# Reshaping a nanobody against Tsukamurella EspG

The target is the ESX secretion-associated protein EspG from Tsukamurella.

Target sequence: MTARGVDTYTVGRVSGPAADELPSSLWLAPGSRSAAGPAREPDAGTRNALALLAAAEVRLEVRVADPLGTHLCLGRSGETTVRAVRRGATLTVDFPHCDGTAVRLYRLVEAALPEVWGAERCATACFPTEEGVEVLSCDDASRMAAGLRSLAVPAAAASRLAHVLTRAETAVECTLEAAGRPLRSTVAVIDAPVGRVVATTAPAADGRLWTAVAEGSAHRIGLALRRACEELPGGAWLP

Starting nanobody, numbered sequentially along the chain: DVQLQASGGGSVQAGGSLRLSCVASQNLSVSHPIGWYRQVPGSQRERVALILFGTPIYAGSVEGRFTISRDNAKNSIYLQMNNLKPEDSAVYYCRAEKGRSYWGQGTQVTVSS

Every structure and binding outcome here comes from computer prediction, and none was measured.

## 1. His32 to Phe

The first mutant changed the nanobody's CDR1 residue His32, which hydrogen-bonded to the backbone of EspG's Cys138, to Phe. Predicted binding was about the same as for the parent (the best design so far), so the parent stayed. Phe32 lay against the target's Leu165, Ala168 and Ile190, perhaps trading a polar contact for nonpolar ones of similar worth.

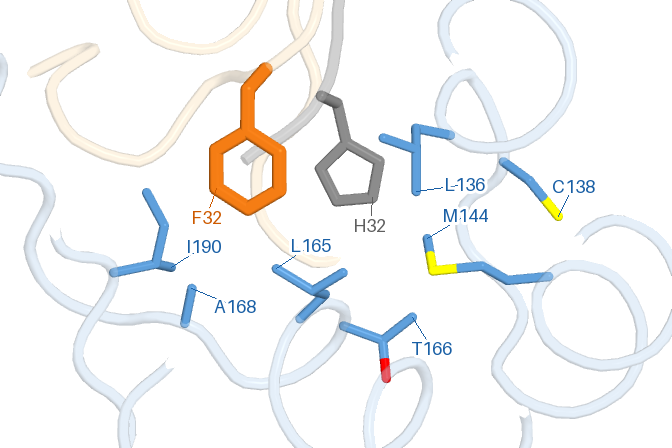
His32 to Phe near EspG's Cys138, Leu165 and Ile190, with the old side chain gray, the new one orange and target residues blue. Throughout, dashed lines are the polar contacts of just the one model drawn; only those that persist from model to model count as bonds in the text.

## 2. Leu52 to Ala, Phe53 to Tyr

In CDR2, Leu52 became Ala and Phe53 became Tyr. Both had touched EspG's Leu136, and Phe53 also reached its Leu165, Ile190, Ala199, Thr211 and Val213. The mutant was predicted to bind far more weakly and was dropped. The pose shifted, Ala52 only grazed the target's Val133, and Tyr53 lost Ala199, Thr211 and Val213. Trimming the leucine and adding a hydroxyl to the ring may each have loosened this largely hydrophobic contact.

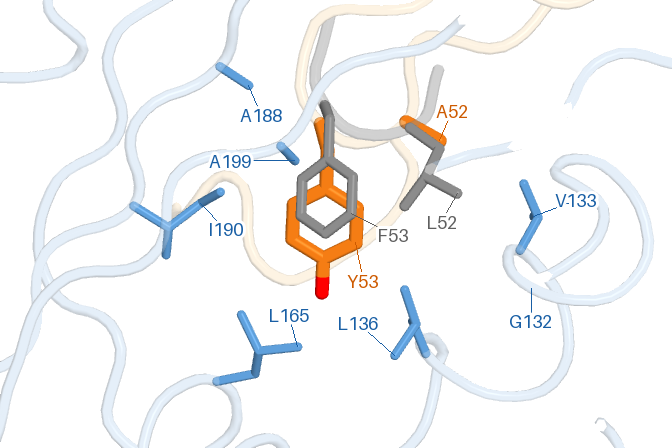
Leu52 to Ala and Phe53 to Tyr beside EspG's Val133, Leu136 and Ile190.

## 3. Leu50 to Met, Arg95 to Val

Leu50 in CDR2, which brushed EspG's Val133, became Met, and Arg95 in CDR3, which brushed its Ser137, became Val. Together they were predicted to weaken binding, and neither was kept. In a shifted pose, Met50 sat more snugly against Val133, while Val95 had no consistent partner. These small changes do not clearly explain the loss.

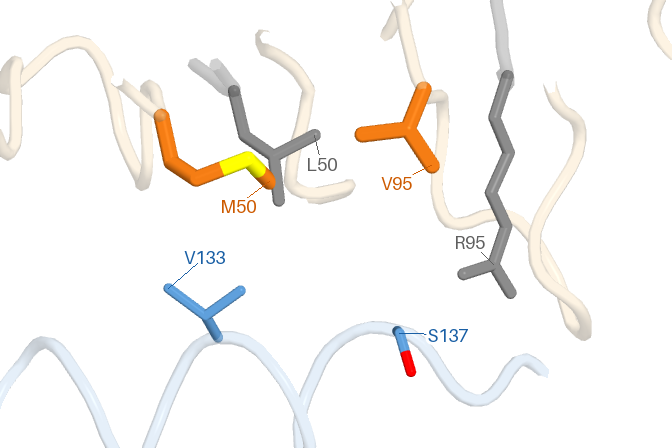
Leu50 to Met and Arg95 to Val with EspG's Val133 and Ser137.

## 4. Pro33 to Asp, Phe53 to Met

CDR1's Pro33, resting on EspG's helical residues Val133, Leu136 and Ser137, became Asp, while Phe53 on the hydrophobic patch became Met. Predicted binding was much weaker, and the parent remained. The nanobody took a different pose, with Asp33 hydrogen-bonded to the target's Ser24 and Met53 against its Pro30. A charge at one nonpolar contact and a missing ring at another may have undermined the original site.

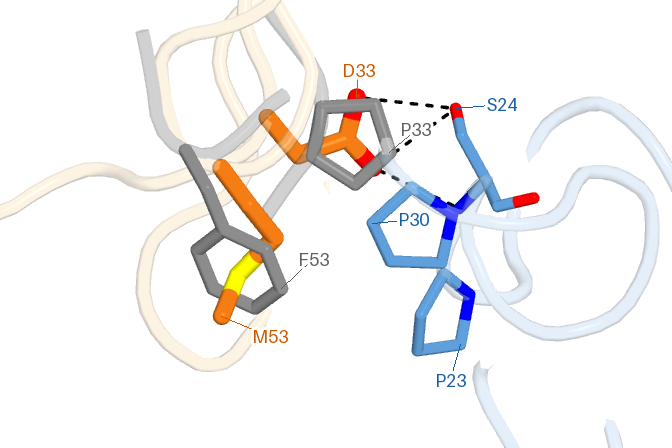
Pro33 to Asp and Phe53 to Met near EspG's Ser24 and Pro30, with the parent overlaid on the mutant's pose.

## 5. Ser31 to Asp, Gly54 to Leu

This mutant changed Ser31 to Asp and Gly54 to Leu. Ser31 had hydrogen-bonded to the backbone of EspG's Leu165, and Gly54 had skimmed its Glu173 and Thr186. The pair was predicted to weaken binding sharply and was discarded. Asp31 lost the hydrogen bond and lay against the target's Ala168 and Ile190, probably poor company for a charge. Leu54 met Glu173, Thr186 and Ala188 and may have crowded the loop, so either substitution could be responsible.

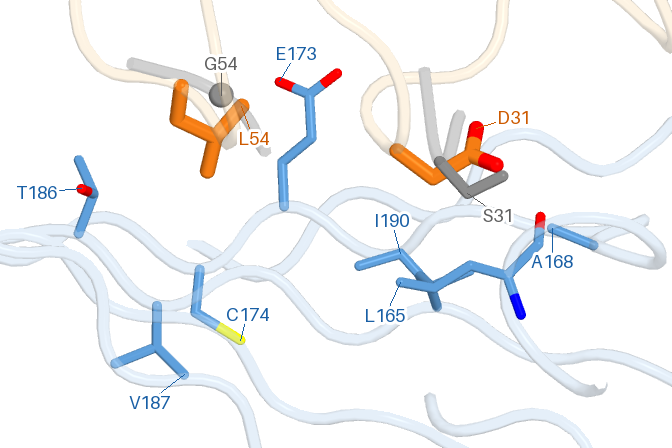
Ser31 to Asp and Gly54 to Leu among EspG's Leu165, Glu173, Thr186 and Ile190.

## 6. Gly54 to Asn

Gly54, at the fringe of EspG's Glu173 and Thr186, was changed to Asn on its own. This left predicted binding essentially unchanged, and glycine stayed. Asn54 leaned on both residues and hydrogen-bonded to the backbone of the target's Cys174, while the nanobody's Arg47 lost contact with EspG's Val133. There seems to be room here for a modest polar side chain.

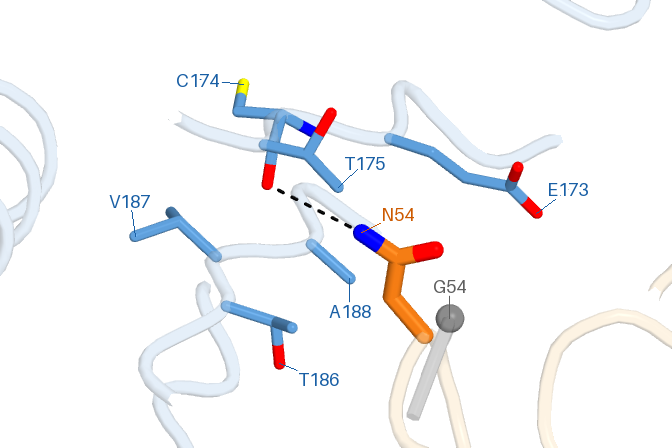
Gly54 to Asn beside EspG's Glu173, Cys174 and Thr186.

## 7. Val30 to Thr, Phe53 to Tyr

CDR1's Val30, which lay on EspG's strand residues Thr170 and Ala171, became Thr, and Phe53 on the hydrophobic patch became Tyr. The mutant was predicted to bind more weakly and was set aside. Thr30 made only glancing contacts, and Tyr53 again missed the target's Thr211 and Val213. That repeated loss suggests the hydroxyl fits poorly, although tyrosine was never tried alone.

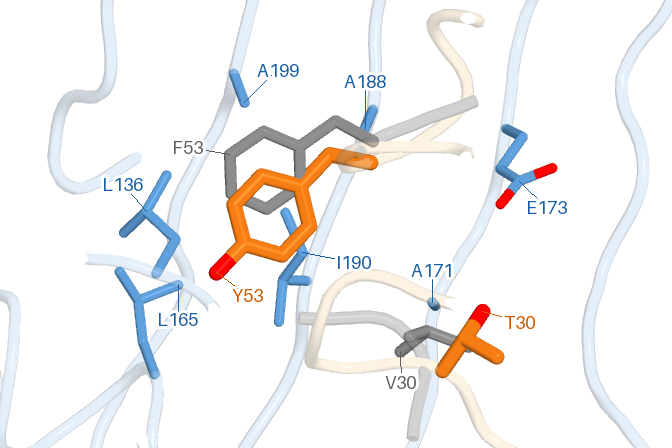
Val30 to Thr and Phe53 to Tyr near EspG's Leu136, Ala171 and Ile190.

## 8. Pro33 to Leu, Gly54 to Lys

Pro33, on EspG's helix around Val133, became Leu, and Gly54, near its Glu173, became Lys. The prediction was for far weaker binding, so neither carried forward. The mutant could not be placed reliably on the target, leaving no contacts to explain the result.

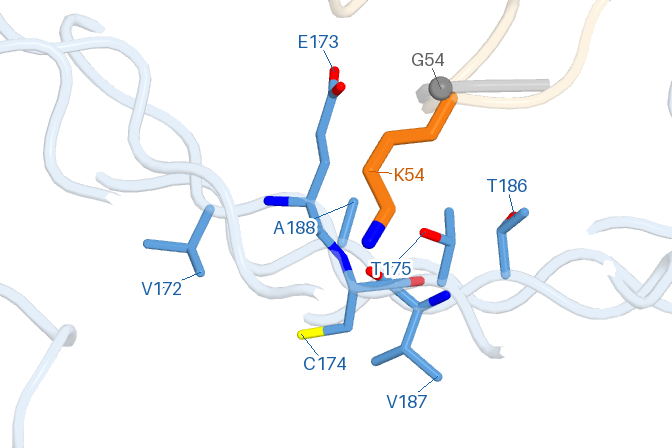
Gly54 to Lys near EspG's Glu173 and Thr186, with the mutant overlaid on the parent's pose.

## 9. Asn27 to Met, Phe53 to Gln

Asn27 in CDR1, in faint contact with EspG's Asp66 and Pro67, became Met, and Phe53 on the hydrophobic patch became Gln. These substitutions were predicted to weaken binding and were not kept. The pose shifted and Met27 settled on the target's Pro67, but Gln53 only skimmed the patch. A polar amide probably covers that surface less well than a ring.

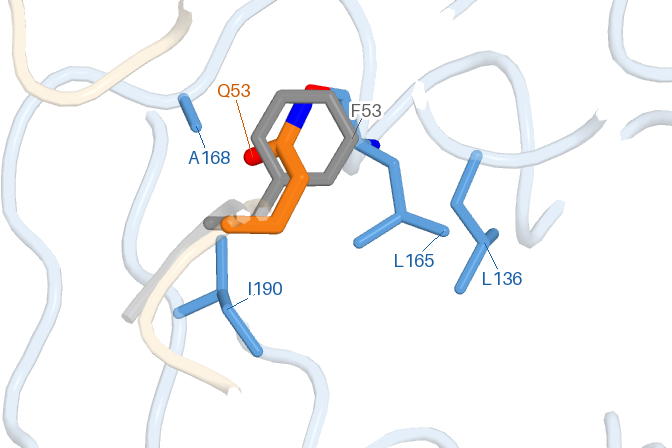
Phe53 to Gln near EspG's Leu136, Leu165 and Ile190, with the parent overlaid on the mutant's pose.

## 10. Phe53 to Arg, Thr55 to Ser

Here Phe53 on the hydrophobic patch became Arg. Nearby Thr55, which hydrogen-bonded to EspG's Thr186 and touched its Thr201, became Ser. The mutant was predicted to bind about as tightly as the parent, which was retained.

In a shifted pose, Arg53 hydrogen-bonded to the backbone of the target's Leu136, Cys138 and Leu165 and formed a salt bridge with Asp139, while Ser55 made only light contact. Arginine's reach to polar partners may have made up for the missing ring.

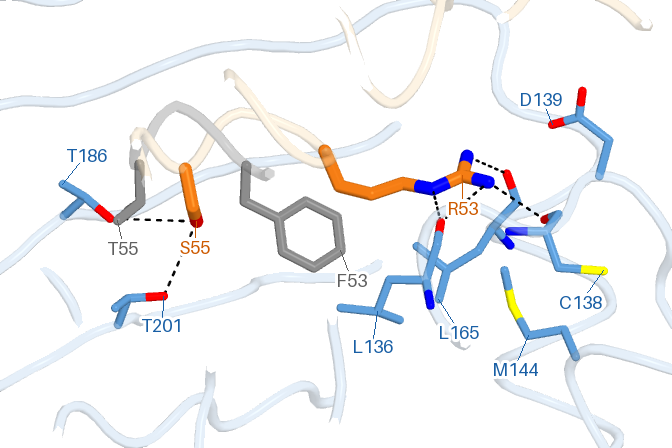
Phe53 to Arg and Thr55 to Ser with EspG's Leu136, Asp139, Leu165 and Thr186.

## 11. Pro33 to Gln, Thr55 to Asn

Pro33, against EspG's Val133, Leu136 and Ser137, became Gln, and Thr55, hydrogen-bonded to its Thr186, became Asn. Predicted binding hardly moved, and the parent stood. Gln33 hydrogen-bonded to the backbone of the target's Val133, and Asn55 to Thr186 and Thr201. The pose shifted, however, and the nanobody's Phe53 lost EspG's Ala199 and Thr211, possibly cancelling those gains.

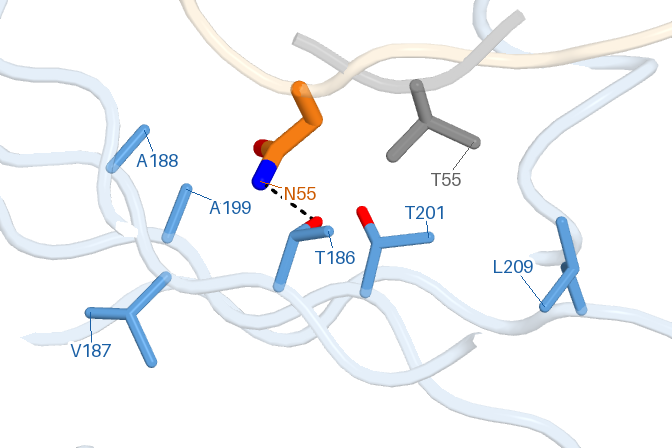
Thr55 to Asn beside EspG's Thr186 and Thr201.

## 12. Val30 to Tyr, Glu97 to Gln

Val30, on EspG's Thr170 and Ala171, became Tyr. CDR3's Glu97, whose negative charge sat close to the target's Asp139, became Gln. This mutant was predicted to bind more tightly and became the new parent.

Tyr30 spread across the target's Ala171, Glu173, Ala188 and Ile190 and hydrogen-bonded to Glu173. Gln97 hydrogen-bonded to Asp139 and the backbone of Ser137. Broader packing and relief of charge repulsion are both plausible causes, and their shares cannot be separated.

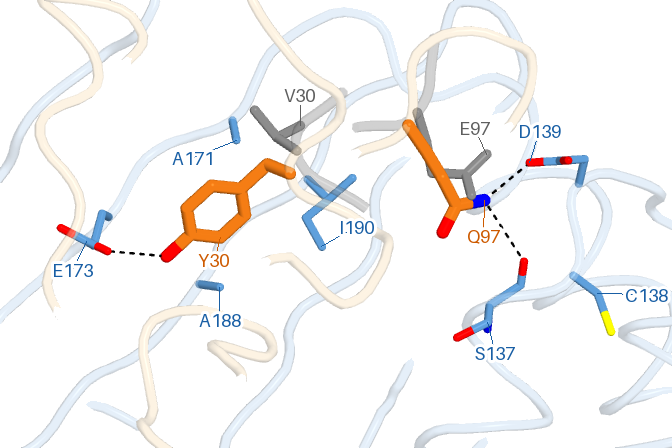
Val30 to Tyr and Glu97 to Gln with EspG's Ser137, Asp139, Glu173 and Ile190.

## 13. Lys98 to Leu

Lys98 in CDR3, which had no lasting contact with EspG, became Leu. The substitution was predicted to strengthen binding, and it joined Tyr30 and Gln97 in the parent. Leu98 nestled against the target's Ala168, Glu169 and Thr170, probably burying surface that lysine had left open. The pose also shifted: the nanobody's Tyr30 gave up its hydrogen bond to EspG's Glu173 and moved onto Arg63, Val64 and Ala65.

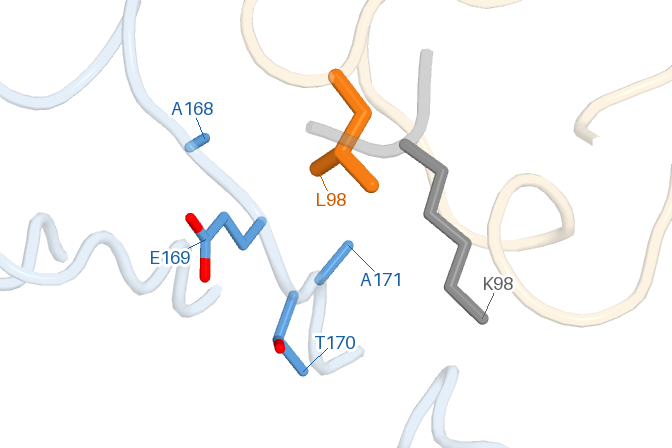
Lys98 to Leu beside EspG's Ala168, Glu169 and Thr170, with the parent overlaid on the mutant's pose.

## 14. Ser29 to Ile, Ser31 to Ala

In CDR1, Ser29 became Ile and Ser31 became Ala. Ser29 had no regular partner, and Ser31 by now only grazed EspG's Ala171. Predicted binding was much the same, so both serines stayed. Neither new side chain engaged the target, suggesting that these positions contribute little in this pose.

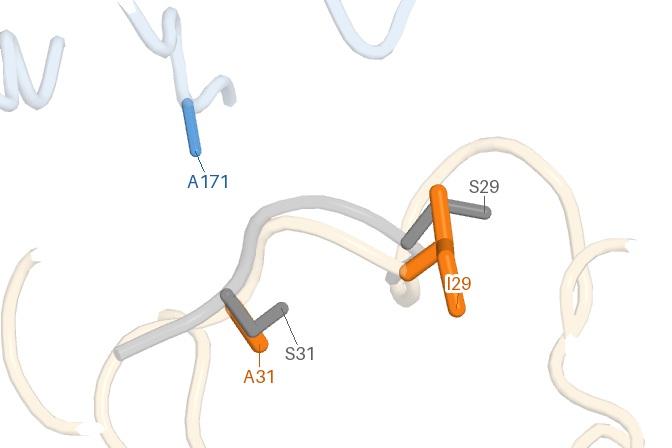
Ser29 to Ile and Ser31 to Ala, shown with EspG's Ala171.

## 15. Ser31 to Ala, Ile57 to Val

Ser31, just reaching EspG's Ala171, became Ala, and CDR2's Ile57, against its Thr129, became Val. The mutant was predicted to bind about as well as the parent and was not adopted. Ala31 again found no partner, and Val57 touched the target's Glu130 and Val133 instead. Either branched side chain seems able to lie along this helix.

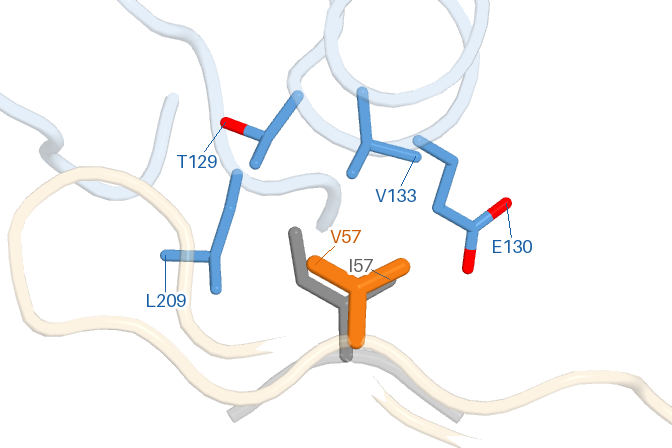
Ile57 to Val beside EspG's Thr129, Glu130 and Val133.

## The resulting nanobody

The best design was mutant 13, carrying Val30 to Tyr, Glu97 to Gln and Lys98 to Leu. It was predicted to bind far more tightly than the starting nanobody, with a confidently modelled interface.

Final sequence: DVQLQASGGGSVQAGGSLRLSCVASQNLSYSHPIGWYRQVPGSQRERVALILFGTPIYAGSVEGRFTISRDNAKNSIYLQMNNLKPEDSAVYYCRAQLGRSYWGQGTQVTVSS

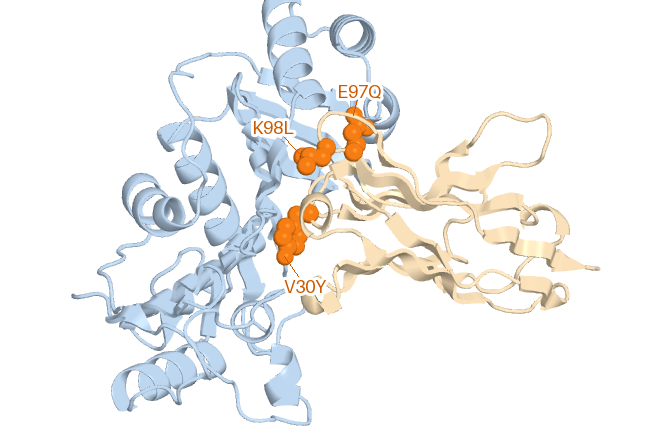
The whole final complex, with EspG pale blue, the nanobody pale orange and the side chains that differ from the start as orange spheres.

## What EspG wants from a binder

The predictions favor a hydrophobic center, with the nanobody's Leu52 and Phe53 on EspG's Leu136 and the ring extending over Ala188, Ala199, Thr211 and Val213. Mutants with Tyr, Met or Gln at position 53 all had weaker predicted binding, though each carried a second substitution. The Arg mutant held level with a different set of contacts.

Around that center, they favor a large aromatic at nanobody position 30, a neutral hydrogen-bonding side chain at 97 near EspG's Ser137 to Asp139, and a hydrophobic one at 98 against its Ala168 to Thr170. Only the last was tested alone. In the final model, the nanobody's Thr55 and Arg95 add hydrogen bonds, and framework Arg47 and Arg70 form salt bridges with the target's Glu134 and Glu173, respectively.

The predictions argue against a negative charge facing EspG's Asp139. More tentatively, since these came in pairs, they disfavor Asp at nanobody positions 31 or 33, Leu at 33, Ala at 52, and Leu or Lys at 54.